A phenylalanine on a helix, next to a lysine, is the one aromatic residue of the site considered here, which also takes in nearby loops and polar strand residues. The target is a bacterial RNA-binding S4 domain-containing protein, or possibly one domain of it, and the binder is a nanobody. Every structure and outcome below is predicted, and no binding measurement contributes.

Target sequence: MQTSQVKIATEFIKLDALLKFSGVMETGGEAKEAIQGGKVRVNGEVCTMRGKKLRPGDVVELSGVRLTVQ

Starting nanobody: EVQLVESGGGLVQAGGSLRLSCAASGFTFSINPMYWYRQAPGKEREWVAAINPNGYAMYADSVKGRFTISRDNSKNTVYLQMNSLKPEDTAVYYCNVFVQISSRISRDYWGQGTQVTVSS

The predicted pose of the binder on its target:
Amino acid sequence: MQTSQVKIATEFIKLDALLKFSGVMETGGEAKEAIQGGKVRVNGEVCTMRGKKLRPGDVVELSGVRLTVQ
Amino acid sequence: EVQLVESGGGLVQAGGSLRLSCAASGFTFSINPMYWYRQAPGKEREWVAAINPNGYAMYADSVKGRFTISRDNSKNTVYLQMNSLKPEDTAVYYCNVFVQISSRISRDYWGQGTQVTVSS
Repeated sequence: MQTSQVKIATEFIKLDALLKFSGVMETGGEAKEAIQGGKVRVNGEVCTMRGKKLRPGDVVELSGVRLTVQ
Repeated sequence: EVQLVESGGGLVQAGGSLRLSCAASGFTFSINPMYWYRQAPGKEREWVAAINPNGYAMYADSVKGRFTISRDNSKNTVYLQMNSLKPEDTAVYYCNVFVQISSRISRDYWGQGTQVTVSS
């Protein structure tokens, strides 16, 4: 399990933006496919909403990668 | 030791442009997102822009369309091109990096800042 802490500078970041900013996904299309395909968990539960708002303390997991929002 | 050194600030008239630079050392620049913040007199430091290692950029609403963040990994340098400057852009501008020290610990490092003053 690869873990990373991703700093956000705003109150929240949308899930698809987080995947792109962290570098887990290079394009919006890749992020869309992973999220809508049910490959992404937010705080332990599958999330298919690209616009899910993530705040400090939220945890996102996919494909052996765990991102903690800071 | 992590060092961030900003440059390129100055006095400019409203509508003008400035390009800020931040020279970075003491960490692996090519794998870390880089950030610009600013602090106006009497106000809290606020985020301006961020850029990830691959060039994906994000901006505060107040500067979208006017400011462009970029990076040159071969020079360990991040830039902020500021166009259409307004008096409300007057602030000390800071370069920042958020470095993961361990799997559970990360640390912010800040430069000394560069003053930007926009006259009306």

Residues are numbered sequentially along each chain, not by an antibody scheme. All swaps are made in the nanobody, and each mutant is built on and compared with the running best, initially the starting design.

## Mutant 1: positions 50 and 103

This mutant has phenylalanine in place of Ala50, which rests against target Phe21 from CDR2, and threonine in place of CDR3's Ser103, whose backbone hydrogen-bonds to target Gln5. It is far inferior by the score. No reliable complex emerges; crowding at Phe21 is plausible, but the swaps cannot be separated.

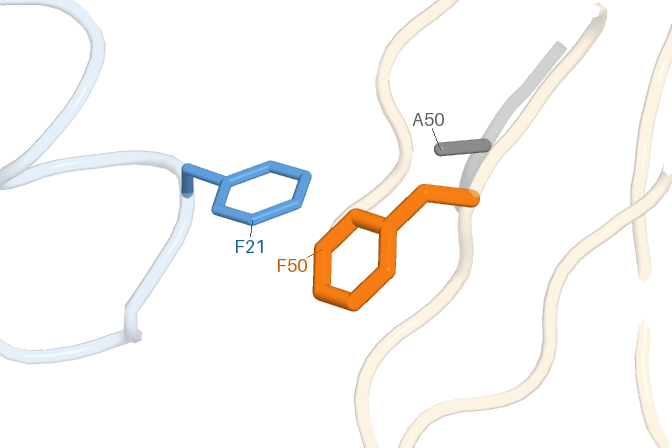
Phenylalanine in place of Ala50 beside target Phe21, with the old side chain gray, the new one orange and target residues blue. Here and below, any dashes link polar atoms that lie close in one sampled model; the text counts only contacts that most of the models share.

## Mutant 2: position 56

Tryptophan goes in place of Tyr56, a CDR2 residue lying against target Lys20 and Phe21. Binding is predicted to be weaker. The larger ring keeps those neighbours and reaches target Ala17, so the contacts do not explain the loss.

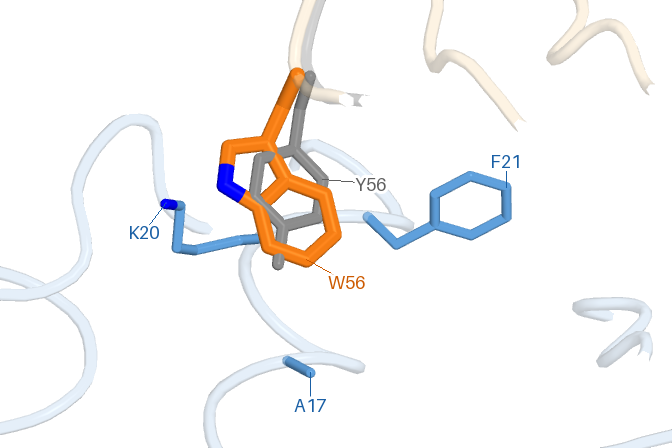
Tryptophan in place of Tyr56, with target Ala17, Lys20 and Phe21.

## Mutant 3: positions 35 and 56

Histidine in place of Tyr35 accompanies aspartate in place of Tyr56. Both tyrosines touch target Phe21, and Tyr35, in CDR1, also packs against target Lys7 and hydrogen-bonds to its backbone. The pair is expected to hurt badly. The binding mode becomes uncertain, perhaps because smaller, more polar side chains cover Phe21 poorly.

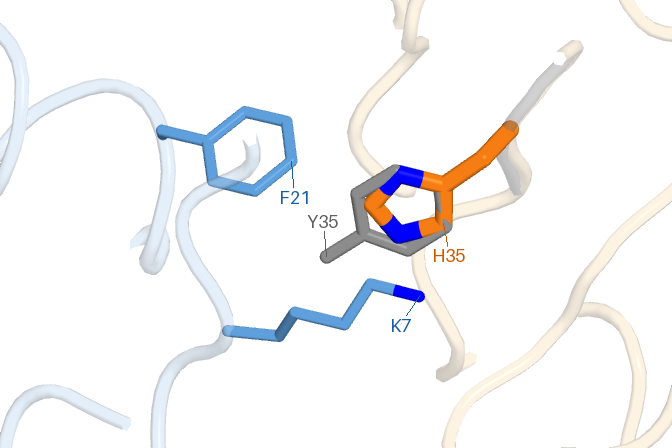
Histidine in place of Tyr35, laid onto the earlier pose, with target Lys7 and Phe21.

## Mutant 4: positions 103 and 106

Arginine in place of Ser103 and aspartate in place of Ser106 alter CDR3 residues that hydrogen-bond to target Gln5. The mutant is predicted to bind much worse. It has no dependable placement; either charge might disturb a loop that meets a neutral residue.

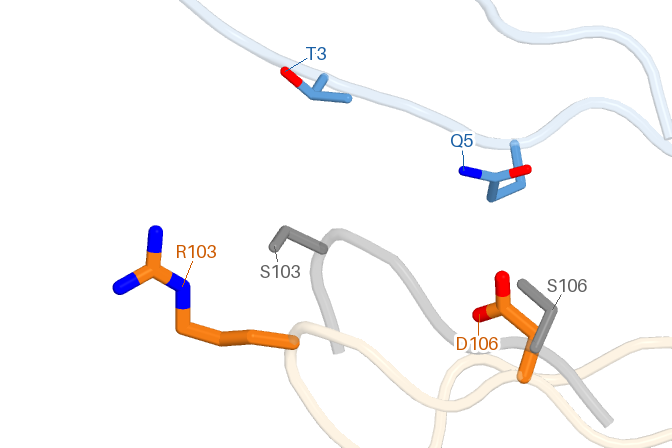
Aspartate in place of Ser106 and arginine in place of Ser103, with target Thr3 and Gln5.

## Mutant 5: position 56

Isoleucine is put in place of Tyr56, the neighbour of target Lys20 and Phe21. By the score, the result is far inferior. No convincing complex forms, suggesting that a branched aliphatic group cannot stand in for a flat ring here.

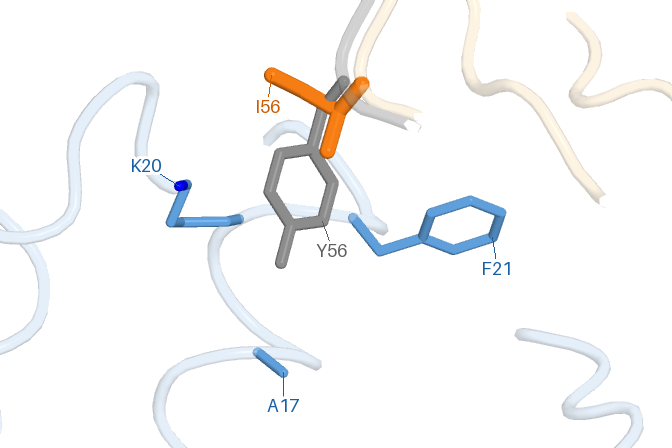
Isoleucine in place of Tyr56, with target Ala17, Lys20 and Phe21.

## Mutant 6: positions 100 and 106

The swaps are threonine in place of Gln100, which hydrogen-bonds to the backbone of target Gln5, and tyrosine in place of Ser106, also bonded to Gln5. Predicted binding is worse. Tyr106 bonds to and packs against Gln5, but Thr100 makes no lasting contact, and binder Ser103 and Arg104 lose their backbone bonds. The loop's weakened hold probably outweighs the added packing.

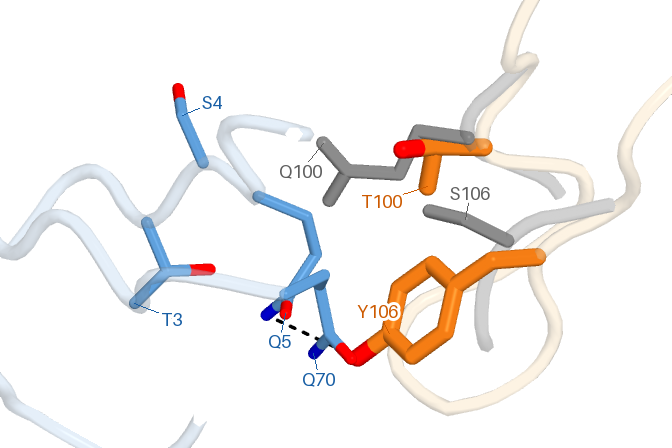
Tyrosine in place of Ser106 and threonine in place of Gln100, with target Thr3, Ser4, Gln5 and Gln70.

## Mutant 7: positions 54 and 100

Histidine in place of Asn54, which grazes target Gly23 from CDR2, comes with asparagine in place of Gln100, the backbone partner of target Gln5. This mutant is predicted to bind more tightly and becomes the running best, carrying both swaps forward. Asn100 keeps the bond and adds packing against Gln5, although binder Arg104 loses its own bond. His54 has no stable contact, so the shorter amide is the likelier, though unproven, cause.

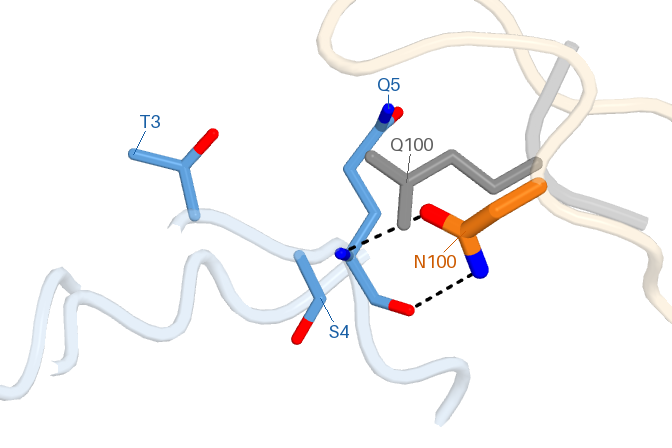
Asparagine in place of Gln100, with target Thr3, Ser4 and Gln5.

## Mutant 8: positions 98 and 104

Asparagine goes in place of Phe98, a CDR3 ring set against target Gln5, Lys7 and Gln70, and glycine in place of Arg104, which now only brushes Gln5. Together they are expected to hurt greatly. Asn98 still touches Lys7 and bonds to Gln70, and Gly104's backbone bonds to Gln5, while binder Ser103 lets go. Binder Tyr37 and Ser106 also gain contacts, but these apparently do not make up for the missing side chains.

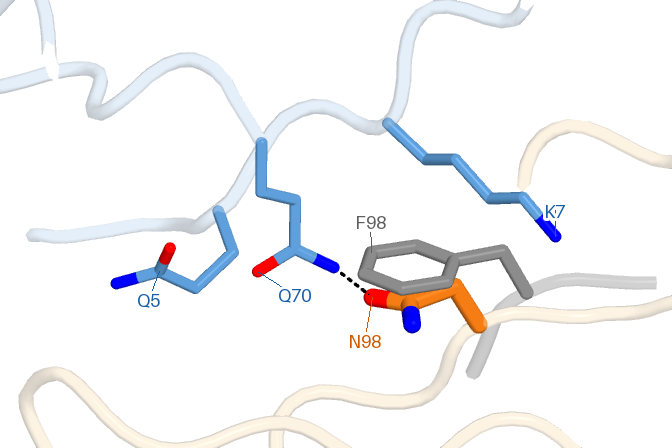
Asparagine in place of Phe98, with target Gln5, Lys7 and Gln70.

## Mutant 9: position 100

Phenylalanine in place of Asn100 changes a residue that packs against target Gln5 and bonds to its backbone. Much weaker binding is predicted. The complex is poorly defined, plausibly because the ring cannot supply the amide's hydrogen bond.

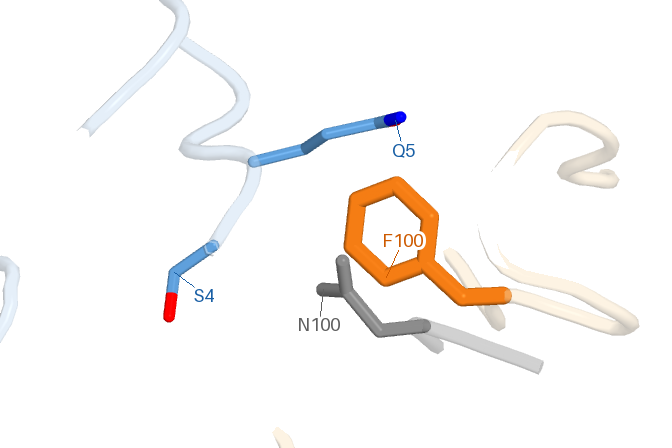
Phenylalanine in place of Asn100, with target Ser4 and Gln5.

## Mutant 10: position 98

Here tryptophan stands in place of Phe98, which contacts target Gln5, Lys7 and Gln70. The mutant is far inferior by the score. Trp98 retains Lys7 and Gln70 but leaves Gln5, and binder Asn100 loses its bond, as though the extra bulk displaces the loop.

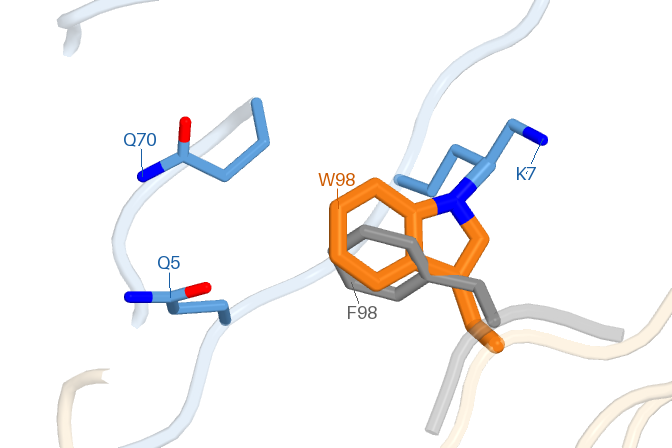
Tryptophan in place of Phe98, with target Gln5, Lys7 and Gln70.

## Mutant 11: positions 52 and 100

Leucine in place of Asn52 joins threonine in place of Asn100. Asn52, in CDR2, touches target Phe21 and bonds to the backbone of Lys20 and Phe21; Asn100 bonds to that of target Gln5. The prediction is far worse binding. No trustworthy arrangement appears, and either swap could be responsible.

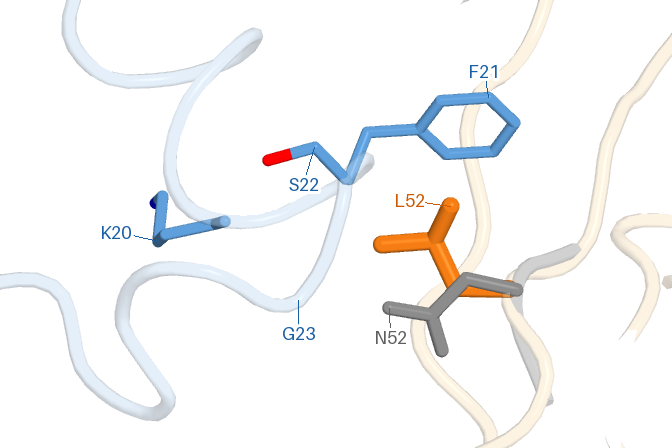
Leucine in place of Asn52, laid onto the earlier pose, with target Lys20, Phe21, Ser22 and Gly23.

## Mutant 12: positions 50 and 102

This mutant carries valine in place of Ala50, next to target Phe21, and proline in place of Ser102, a CDR3 residue that skims target Gln5. It is predicted to bind far more weakly. Val50 still meets Phe21, but binder Tyr35 no longer does; Pro102 makes no firm contact and binder Ser103 loses its bond. Valine may crowd the ring, and proline may distort the loop.

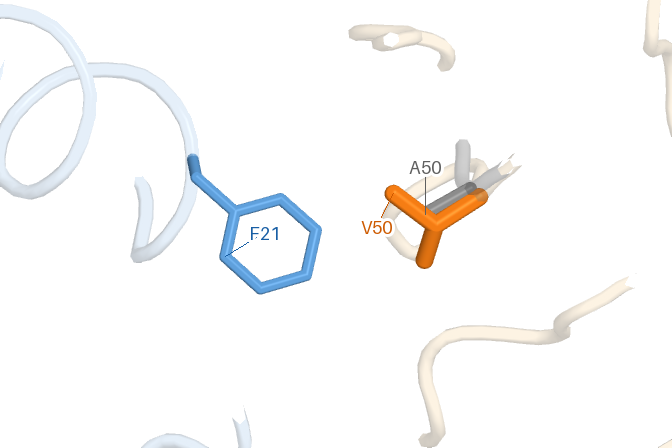
Valine in place of Ala50, with target Phe21.

## Mutant 13: positions 35 and 102

Phenylalanine goes in place of Tyr35, which touches target Lys7 and Phe21 and bonds to the Lys7 backbone, and threonine in place of Ser102, at the fringe of target Gln5. Superior by the score, this becomes the running best, with both swaps retained. Phe35 gives up the bond but adds target Ala9 to its packing, while Thr102 stays marginal. A wholly nonpolar ring may suit this spot, though neither swap is tested alone.

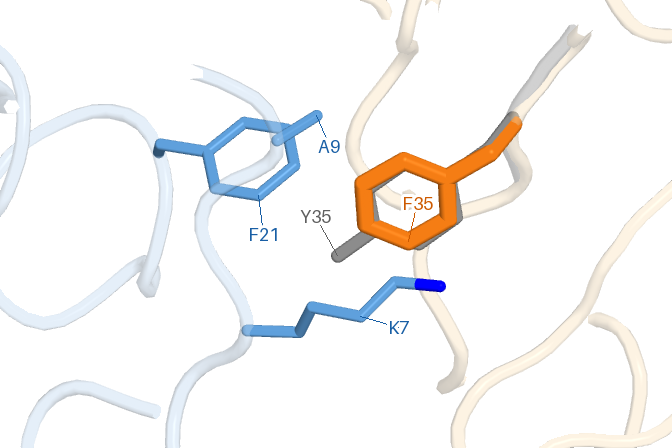
Phenylalanine in place of Tyr35, with target Lys7, Ala9 and Phe21.

## Mutant 14: positions 52 and 56

Leucine appears both in place of Asn52 and in place of Tyr56, each a contact of target Lys20 and Phe21. The combination is expected to hurt severely. The nanobody finds no settled position, consistent with the earlier aliphatic swaps at both sites.

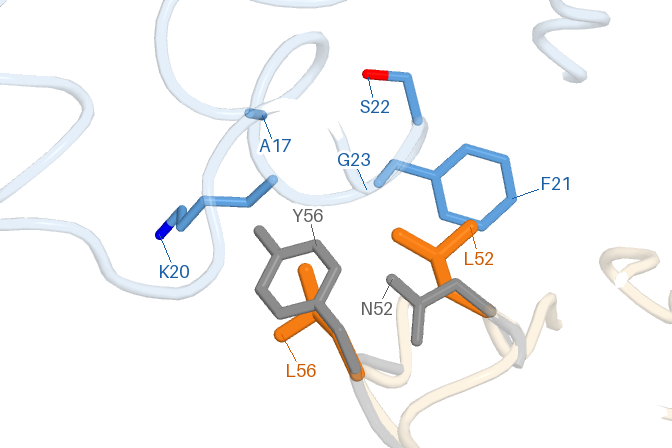
Leucine in place of Asn52 and Tyr56, laid onto the earlier pose, with target Ala17, Lys20, Phe21, Ser22 and Gly23.

## Mutant 15: positions 52 and 96

Leucine in place of Asn52, beside target Lys20 and Phe21, is paired with histidine in place of Asn96, a CDR3 hydrogen-bond partner of target Lys7. Far worse binding is predicted. As with every Leu52 mutant, the complex is unresolved, but that swap is never isolated.

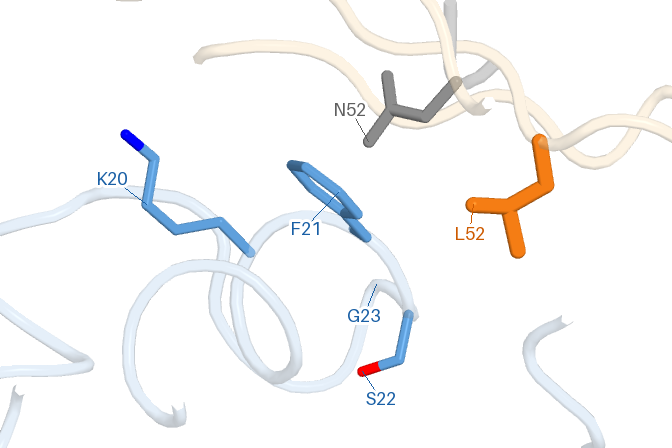
Leucine in place of Asn52, with target Lys20, Phe21, Ser22 and Gly23.

## Mutant 16: positions 98 and 100

Asparagine in place of Phe98 and phenylalanine in place of Asn100 exchange the ring near target Gln5, Lys7 and Gln70 with the amide bonded to Gln5. The score rates this far inferior. Asn98 touches only Lys7; Phe100 packs against Gln5 and Gln70 without bonding, and binder Ser106 loses its bond too. Ring and amide seem not to be interchangeable.

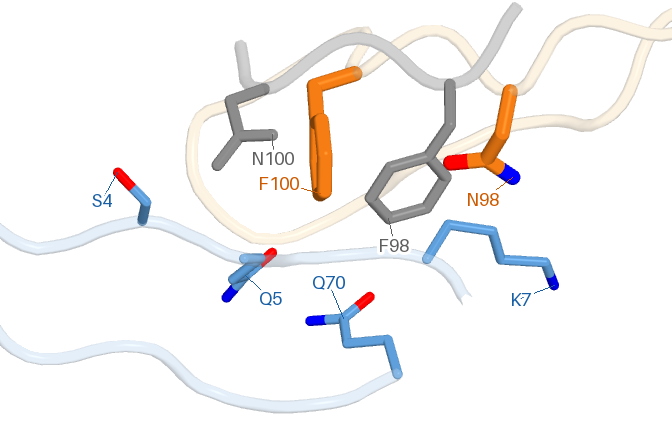
Asparagine in place of Phe98 and phenylalanine in place of Asn100, with target Ser4, Gln5, Lys7 and Gln70.

## Mutant 17: positions 35 and 100

Tyrosine returns in place of Phe35, which packs against target Lys7, Ala9 and Phe21, with tryptophan in place of Asn100, the partner of target Gln5. The mutant is predicted to bind much more weakly. No credible complex results; since earlier designs accommodate Tyr35, suspicion falls on the bulky Trp100.

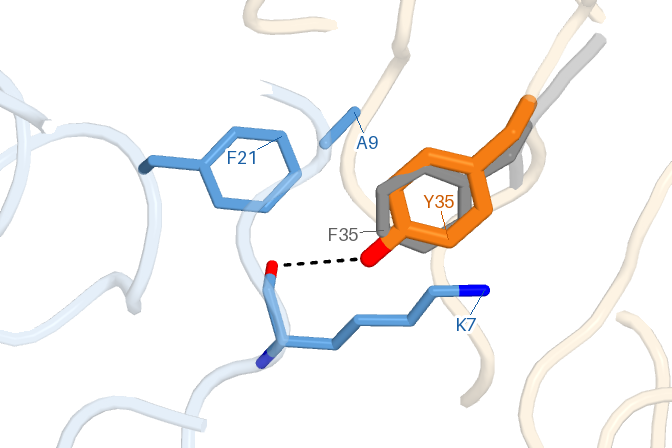
Tyrosine in place of Phe35, with target Lys7, Ala9 and Phe21.

## Mutant 18: position 96

Tryptophan is set in place of Asn96, which hydrogen-bonds to target Lys7. The swap is expected to hurt considerably. The binding mode is left in doubt, probably because the large ring obstructs the lysine and cannot accept its hydrogen bond.

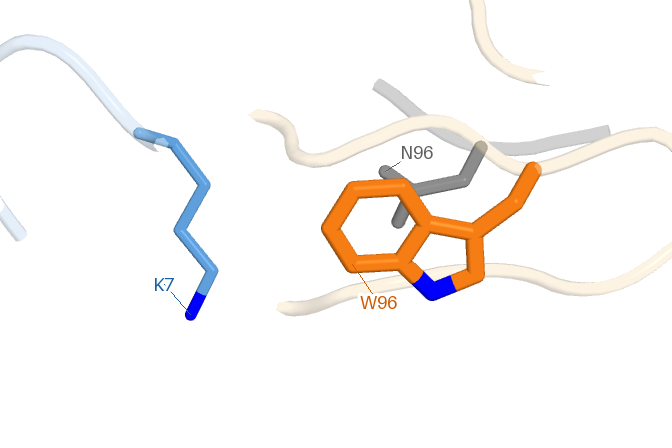
Tryptophan in place of Asn96, with target Lys7.

## Mutant 19: position 52

Glycine in place of Asn52 removes the side chain that touches target Phe21 and bonds to the backbone of Lys20 and Phe21. This mutant is predicted to bind far better and becomes the running best. Gly52 scarcely reaches Phe21, but binder Pro53 now packs against target Ser22 and Gly23, and binder His54 bonds to the Gly23 backbone. The vacated space or added flexibility probably lets CDR2 settle closer, which would also fit the poor showing of leucine.

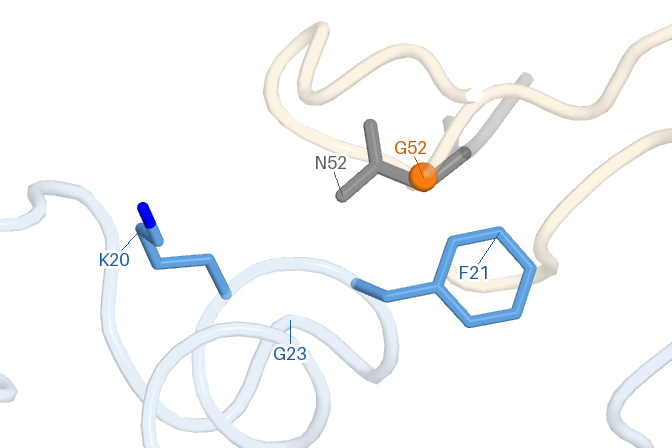
Glycine in place of Asn52, with target Lys20, Phe21 and Gly23.

## What the target wants

The best design overall is mutant 19, which differs from the start by Phe35, Gly52, His54, Asn100 and Thr102. It is far superior to the start by the score, and its interface is predicted with confidence.

Final nanobody: EVQLVESGGGLVQAGGSLRLSCAASGFTFSINPMFWYRQAPGKEREWVAAIGPHGYAMYADSVKGRFTISRDNSKNTVYLQMNSLKPEDTAVYYCNVFVNITSRISRDYWGQGTQVTVSS

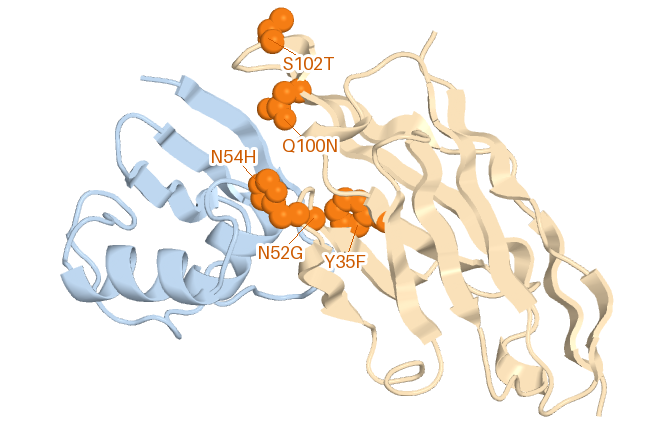
The whole final complex, with the target pale blue, the binder pale orange and side chains that differ from the start as orange spheres.

Around target Phe21, the predictions favor a largely nonpolar enclosure of binder Pro33, Phe35, Ala50, Tyr56 and Met58, with framework Trp47 against target Ala9 and Thr10. They favor glycine at binder position 52, with Pro53 and His54 meeting target Gly23 and its neighbours.

Along the target's strands, they favor precisely sized partners: binder Asn96 and Asp108 for the charge of target Lys7, binder Phe98 across target Gln5, Lys7 and Gln70, and binder Asn100, Ser106 and the Arg104 backbone for hydrogen bonds to Gln5.

The binder swaps to avoid, by these predictions, are large rings at 96 or 100 and departures from Tyr56 or Phe98. On evidence from paired swaps only, so are added bulk at 50, leucine at 52, proline at 102 and charges at 103 and 106.